Q: How does the starting design, a 64-residue minibinder, sit on the ATP-dependent (S)-NAD(P)H-hydrate dehydratase of Anopheles cruzii?

Target: MSSENKSPLLERARNIVPHLETDRHKGQAGRIGIVGGSLEYTGAPYFAAISALKVGADLVHVFCPQAAAQVIKSYSPELIVHPLLDSNNAIMQIEPWLERLHVLVIGPGLGRDRLILQTVAELIRICR

Starting binder: MPVILVDEEGYVVAIKEGDELVPFEDPASLEFDFPDGDTVIIRVYDDDGNLIATFPFPRRRRRR

The predicted pose of the binder on its target:
């Protein structure tokens, strides 16, 4: 369960992404947030986000470090990109957006920057 | 709001809502369904494509 869930099963879970559900653009469509991205890994959060858009999610937000934001936004102008993850007041600036989301996905391309990971850990803790 | 935790390689590690955490021992794929403006249904599939769990969120009425 909480054990080694990432190493032995890598090749089986490669296609885990926010889901592909055909939908209209009604008010019933989902609002999804992606917390991810780093200077070296901008593709993973983009693929997670664009998968959500293709299933008709109403809004997809990407919360990433400043360095990743321009690149991720250049991939698709339909994404709402928030370069807040490494800001001084990251939690305070991100928290109001969380109230609007149905699902938050945390992890794609986060890298190993300690400050970023500490902020992400706090985001996880405050999501009720 | 459920939080989907994903490791550095993209595998789902757990689903969290509030103080509850549902970890995954094996890799899983997820499906989201939005039946109305306040609800998400998360379906969990194993690597063979079999549905192994379904979680409606919010679950406050039923789980408390």
């Amino acid at each position: 369960m909480s054990s080694e869930n990432k190493s032995p099963l890598l090749e089986r879970a490669r296609n885990i992404v926010p889901h592909l559900e055909t939908d209209r653009h009604k008010g019933q469509a989902g609002r999804i947030g992606i917390v991810g991205g780093s200077l070296e890994y901008t593709g993973a959060p983009y693929f997670a986000a664009i998968s959500a858009l293709k299933v008709g999610a109403d809004l997809v937000h990407v919360f990433c470090p400043q360095a990743a934001a321009q690149v991720i936004k250049s991939y698709s102008p339909e994404l709402i990109v928030h370069p807040l993850l490494d800001s001084n007041n990251a939690i305070m600036q991100i928290e109001p957006w969380l109230e609007r989301l149905h699902v938050l996905v945390i992890g794609p391309g986060l890298g190993r920057d300690r400050l970023i990971l500490q902020t992400v850990a706090e985001l996880i803790r405050i999501c009720r | 709001m459920p939080v989907i935790l994903v490791d550095e390689e993209g595998y789902v590690v757990a689903i969290k809502e509030g103080d509850e955490l549902v970890p995954f021992e094996d890799p899983a794929s997820l499906e989201f369904d939005f039946p109305d403006g306040d609800t998400v249904i998360i379906r969990v599939y194993d690597d063979d494509g079999n549905l192994i769990a379904t979680f409606p969120f919010p679950r406050r009425r039923r789980r408390r």

A: Its first strand pairs with the backbone of target Leu104 and Ile106, while binder Phe32, Phe34 and Val40 cover a patch around target Ile32, His102 and Val103. All structures and binding changes here are computed predictions, with nothing measured in a lab. Edits always name binder residues and apply to the current lead, initially this design.

Q: What does p.Val3Met+p.Asp7Trp+p.Phe34Ser do? Val3 touches target Leu104, Ile106 and Cys127, Asp7 grazes target Gly107, and Phe34 covers target Gly30, Ile32 and His102.

A: The variant is predicted to bind far more weakly. No reliable pose emerges; disturbing two hydrophobic contact points together may be responsible.

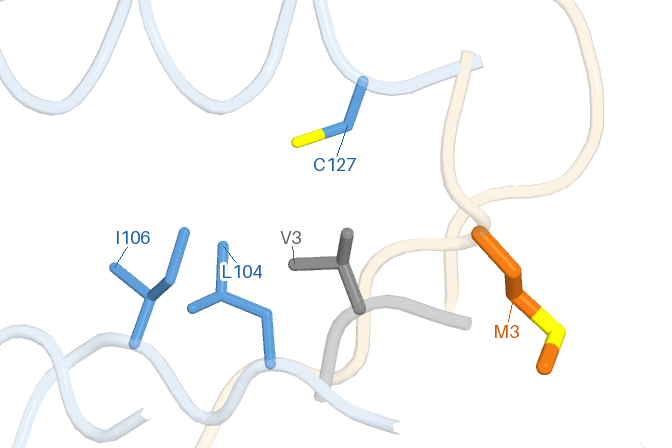
The p.Val3Met edit on the earlier pose, with the old side chain gray, the new orange, and target Leu104, Ile106 and Cys127 blue. In every panel, a dashed line is a polar contact in that particular model; the text counts only contacts that most of the models share.

Q: And p.Ser29Glu+p.Asp38Met+p.Thr39Ile? Only Asp38 reaches the target, brushing its His102.

A: It comes out behind in the prediction. No new side chain makes steady contact. The pose shifts, bringing binder Ile42 against target Val103 but breaking binder Gly37's hydrogen bond to target His102. The contacts give no clear cause.

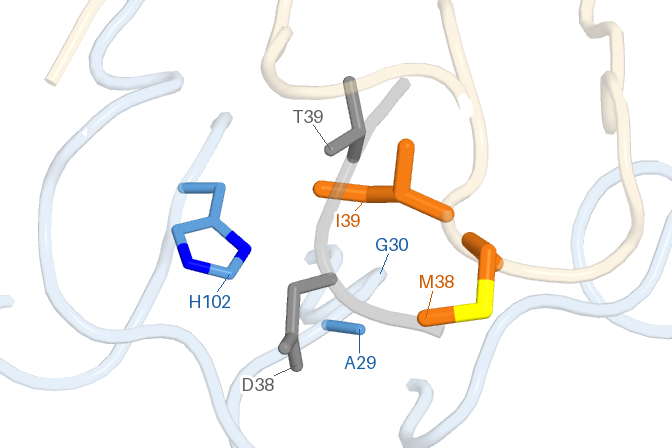
The p.Asp38Met+p.Thr39Ile edits near target Ala29, Gly30 and His102.

Q: What about p.Glu8Lys+p.Tyr11Phe+p.Glu17Arg? Glu8 forms a salt bridge with target Arg112, Tyr11 rests on target Arg14, and Glu17 grazes target Arg128.

A: It is a far poorer predicted binder, with no dependable placement. Turning two acids into bases near target arginines plausibly causes repulsion.

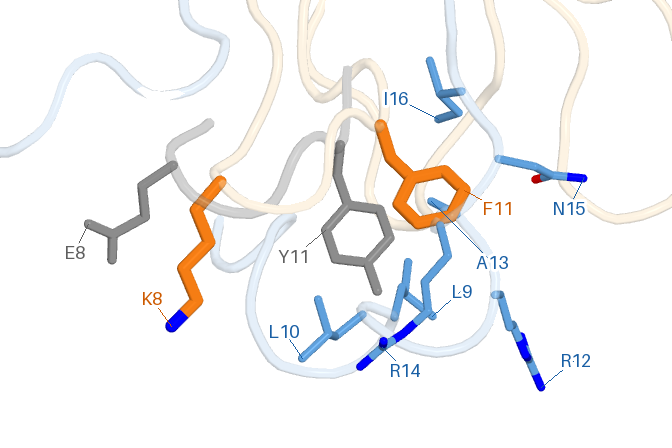
The p.Glu8Lys+p.Tyr11Phe edits on the earlier pose, with target Arg12 and Arg14.

Q: How does p.Val6Thr+p.Phe24Asn+p.Leu30Tyr fare? Val6 pairs with target Ile106's backbone, Phe24 has no steady contact, and Leu30 brushes target His19.

A: Predicted binding is about unchanged. In a different pose, Thr6 keeps the pairing, Thr6 and Tyr30 add hydrogen bonds to target Ile106's backbone, and Asn24 bonds to target Arg12. Extra polar bonds may only repay the cost of displacing water.

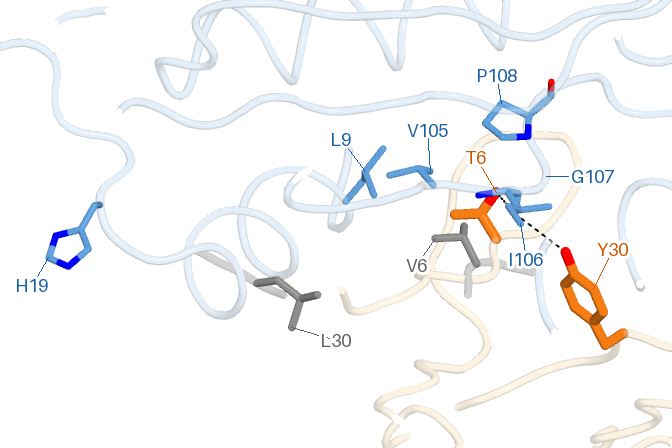
The p.Val6Thr+p.Leu30Tyr edits with target His19 and Ile106.

Q: And p.Glu25Leu+p.Pro27Ile+p.Phe34Tyr? Only Phe34 has steady contacts, with target Gly30, Ile32 and His102.

A: This is expected to hurt badly, and no pose is convincing. The added hydroxyl may suit that patch poorly, or losing the proline may disturb the binder's loop.

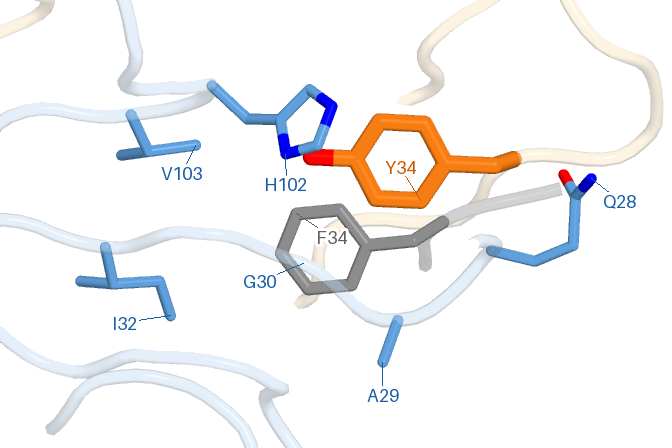
The p.Phe34Tyr edit on the earlier pose, beside target Gly30, Ile32 and His102.

Q: What happens with p.Val12Ala+p.Asp36Asn+p.Gly37Glu? Val12 lacks steady contact, Asp36 grazes target Gln28, and Gly37's backbone bonds to target His102.

A: It comes out ahead in the prediction and becomes the current lead. None of the new residues holds the target, so the benefit seems indirect. In a shifted pose, binder Phe32 reaches target Val105, binder Arg59 meets target His102, and binder Asp33 forms a salt bridge with target Arg24.

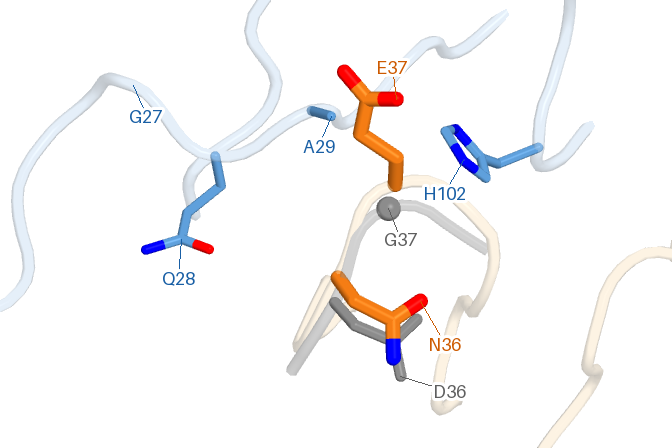
The p.Asp36Asn+p.Gly37Glu edits near target Gln28 and His102.

Q: What of p.Val3Ile+p.Phe34Asn+p.Asp47Thr? Val3 touches target Leu104, Ile106 and Cys127, Phe34 now covers target Gly30, Ile32 and Ala57, and Asp47 has no steady partner.

A: The prediction is roughly level. The binder sits differently, with Ile3 adding target Ile124 and Asn34 meeting target Val55. Phe34 is apparently replaceable in this combination.

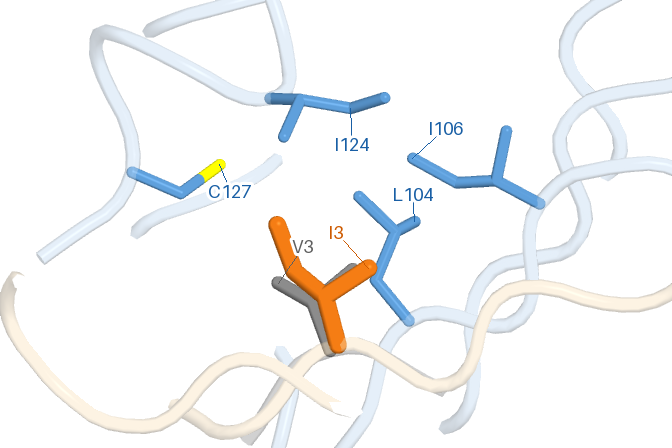
The p.Val3Ile edit among target Leu104, Ile106, Ile124 and Cys127.

Q: And p.Val3Glu+p.Phe34Glu, starting from those same Val3 and Phe34 contacts?

A: It is predicted to bind much more weakly. In a different pose, Glu3 lies against target Leu104, Ile106, Ile124 and Cys127, while Glu34 only grazes target Val55. Burying charge among nonpolar residues is probably costly.

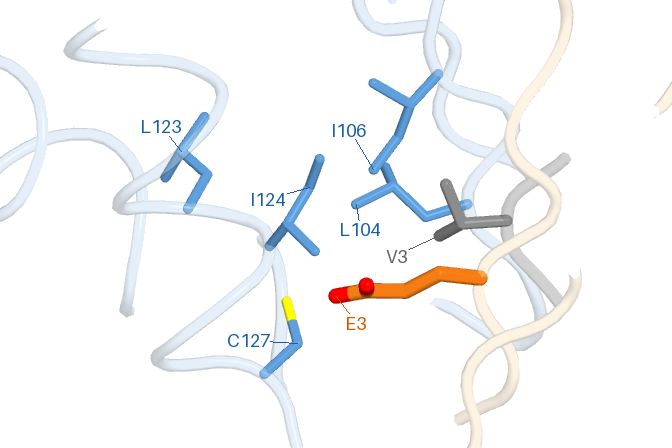
The p.Val3Glu edit in the new pose, with target Leu104, Ile106 and Ile124.

Q: How about p.Val6Phe+p.Leu30Tyr+p.Glu31Leu? Val6 pairs with target Ile106, Leu30 now lacks steady contact, and Glu31 brushes target Leu20.

A: It falls far behind in the prediction. Yet Phe6 adds target Val105, Gly107 and Pro108, Tyr30 meets target Val105, and Leu31 grazes target Ser51. The pose shifts, perhaps because the ring at position 6 crowds the paired strands.

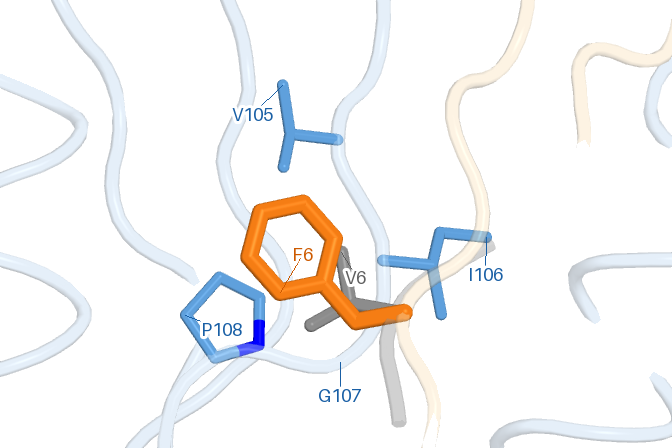
The p.Val6Phe edit in the new pose, along target Val105 to Pro108.

Q: What does p.Ile4Val+p.Asp7Asn+p.Arg62Leu do? Ile4 pairs with target Leu104 and Ile106 and touches target Val105; the others make no steady contact.

A: It is predicted to bind more tightly, and all three edits enter the current lead. The pose shifts, Val4 keeps those contacts, and Leu62 settles against target Arg31, Arg100 and His102. Leucine may lie along their side chains where arginine would be repelled, though its effect is not isolated.

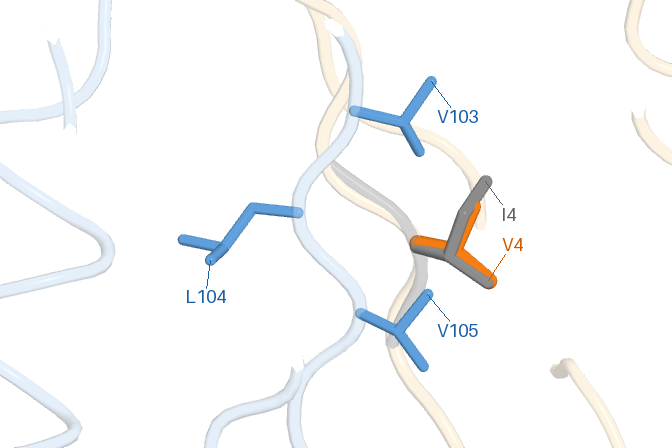
The p.Ile4Val edit in the new pose, along target Val103 to Val105.

Q: And p.Pro2Thr+p.Leu5Ala+p.Val22Thr? Pro2 pairs with target Leu104, Leu5 touches target Ile124, and Val22 touches target Leu9.

A: This is a much poorer predicted binder. It cannot be placed reliably, possibly because hydrophobic packing is reduced on two target helices at once.

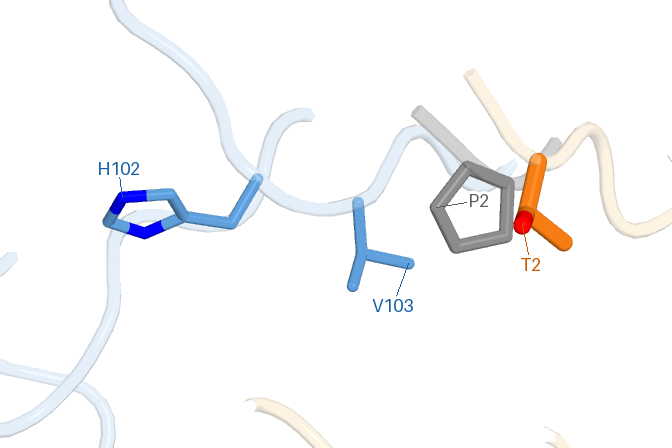
The p.Pro2Thr edit on the earlier pose, near target His102 and Val103.

Q: What about p.Arg60Pro+p.Arg64Gln? Arg60's backbone bonds to target His102, and Arg64 has no steady partner.

A: Predicted binding hardly moves. Pro60 rests against target His102 instead of bonding to it, perhaps an even trade, and Gln64 stays free.

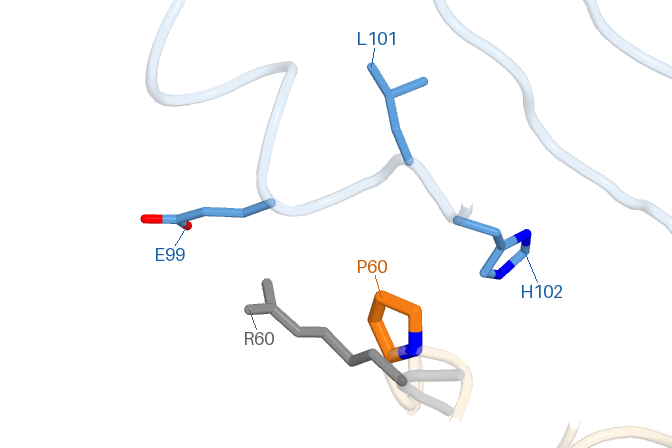
The p.Arg60Pro edit beside target Glu99, Leu101 and His102.

Q: And p.Asn50Arg+p.Phe55Leu+p.Arg60Pro? Asn50 lacks steady contact, Phe55 covers target Leu9 and Ala13, and Arg60 has that same bond.

A: It comes out about even in the prediction. In a shifted pose, Leu55 meets target Leu10 and Ala13, Pro60 meets target Leu101 and His102, and Arg50 stays free. That target helix seems to accept either hydrophobic side chain.

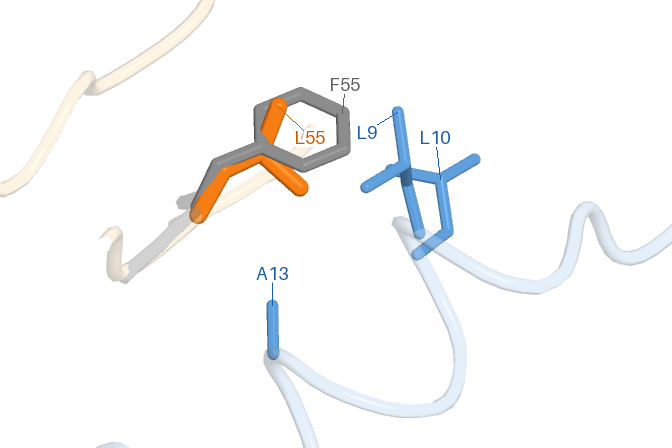
The p.Phe55Leu edit with target Leu9, Leu10 and Ala13.

Q: How does p.Val4Phe+p.Glu37Gln+p.Val40Pro fare? Val4 touches target Val105, Glu37 grazes target Gln28, and Val40 touches target Val103.

A: It is expected to hurt greatly. Phe4 keeps the backbone pairing but lies on target Val103, Pro40 moves to target His102, and Gln37 brushes target Arg24. Several contacts with target Leu9 vanish. A bulky ring, or proline within a strand, may displace the binder.

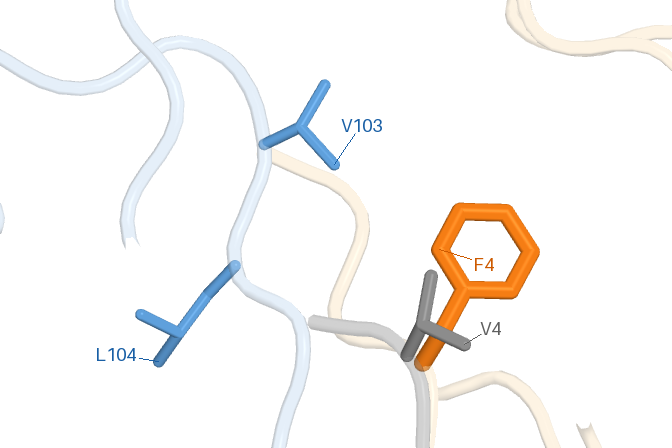
The p.Val4Phe edit in the new pose, beside target Val103 and Leu104.

Q: What of p.Val6Arg+p.Phe34Leu+p.Leu62Ala? Val6 pairs with target Ile106, Phe34 covers the patch around target Ile32, and Leu62 touches target Arg31, Arg100 and His102.

A: It is predicted to bind far more weakly, with no trustworthy pose. A long, charged residue in the pairing strand and two trimmed hydrophobic side chains could each contribute.

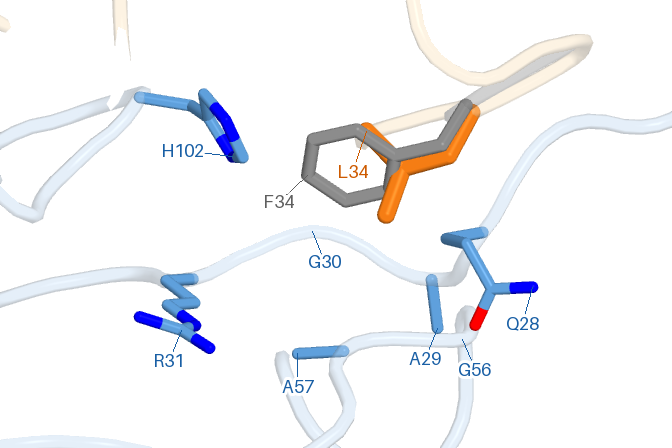
The p.Phe34Leu edit on the earlier pose, near target Gly30, Ala57 and His102.

Q: And p.Val6Ala+p.Asn50Arg? Val6 has its backbone bond to target Ile106, and Asn50 has no steady contact.

A: This is a better predicted binder and becomes the current lead. Ala6 keeps the bond and touches target Pro108, while binder Glu8 and Gly18 gain backbone bonds to target Gly109 and Arg128, respectively. Arg50 stays free and also appears in a neutral variant, so a closer fit around alanine is the likelier cause.

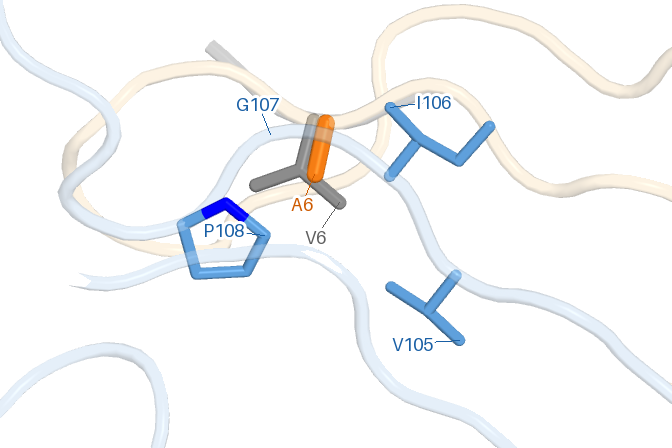
The p.Val6Ala edit along target Val105 to Pro108.

Q: What happens with p.Leu5Val+p.Glu20Asp+p.Ile41Ala? Leu5 touches target Ile124, Glu20 lies on target Pro8 and Leu9 and bonds to the latter's backbone, and Ile41 lacks steady contact.

A: It comes out behind in the prediction. Val5 only grazes target Ile106, Asp20 keeps just the packing against target Leu9, and Ala41 makes no steady contact. The shorter side chains at 5 and 20 probably lack reach.

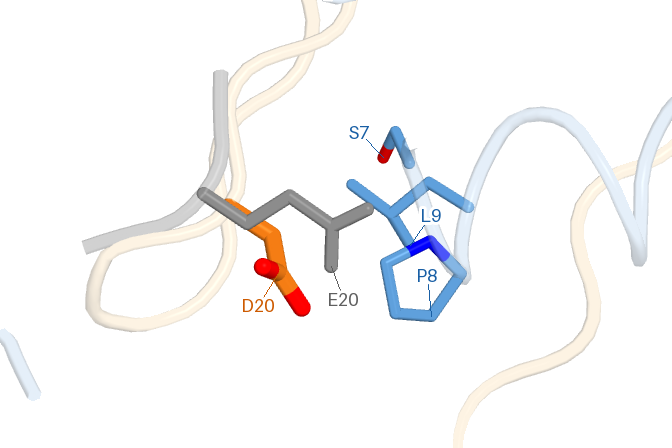
The p.Glu20Asp edit near target Ser7, Pro8 and Leu9.

Q: And p.Val40Ile+p.Arg59Ala? Val40 touches target Val103, and Arg59 rests on target His102.

A: Predicted binding stays much the same. Ile40 adds contact with target His102 while Ala59 nearly loses it, so the edits may offset each other.

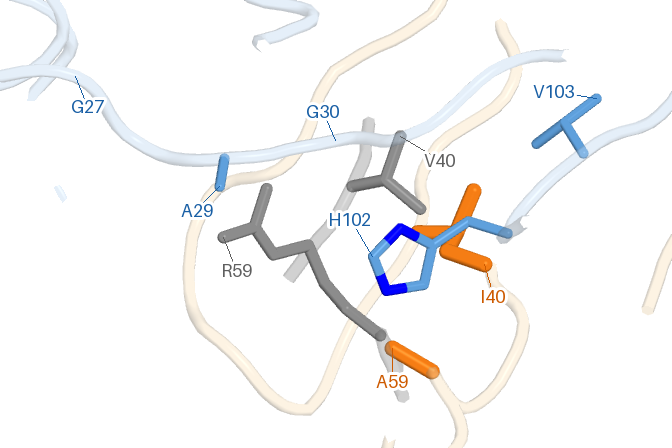
The p.Val40Ile+p.Arg59Ala edits beside target His102 and Val103.

Q: Which design is best overall?

A: The current lead, a far better predicted binder than the start, with a confidently modelled interface. It carries p.Ile4Val+p.Val6Ala+p.Asp7Asn+p.Val12Ala+p.Asp36Asn+p.Gly37Glu+p.Asn50Arg+p.Arg62Leu.

Final binder: MPVVLANEEGYAVAIKEGDELVPFEDPASLEFDFPNEDTVIIRVYDDDGRLIATFPFPRRRLRR

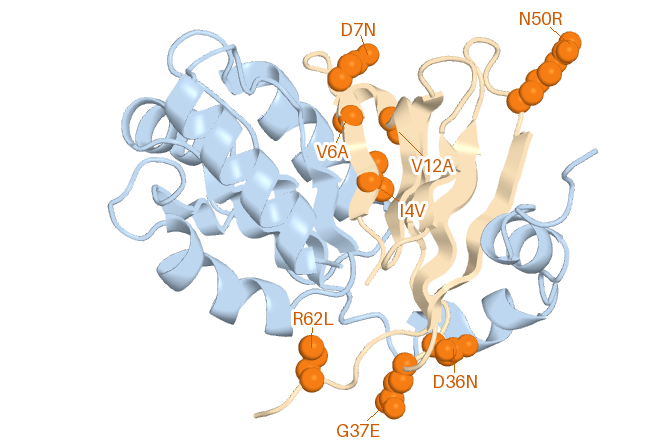
The final complex, with the target pale blue, the binder pale orange and changed side chains as orange spheres.

Q: What does this target want from a binder?

A: The predictions favor a strand whose positions 2, 4 and 6 pair with the backbone of target Leu104 and Ile106. They favor valine or isoleucine at 3 and 4, leucine at 5 to reach target Ile124, and a small residue such as alanine at 6, beside target Pro108.

Around that strand, binder Phe32, Phe34 and an aliphatic residue at 40 cover the patch around target Ile32 and Val103. Binder Glu20, Val22 and a hydrophobic residue at 55 hold the helix around target Leu9, and binder Leu62 lies against target Arg31 and Arg100.

Because edits come in groups, single-position rules remain inferences. Still, the predictions favor avoiding bulk at 4 and 6, acids at 3 and 34, shorter side chains at 5, proline at 40, and added positive charge facing the target's arginines.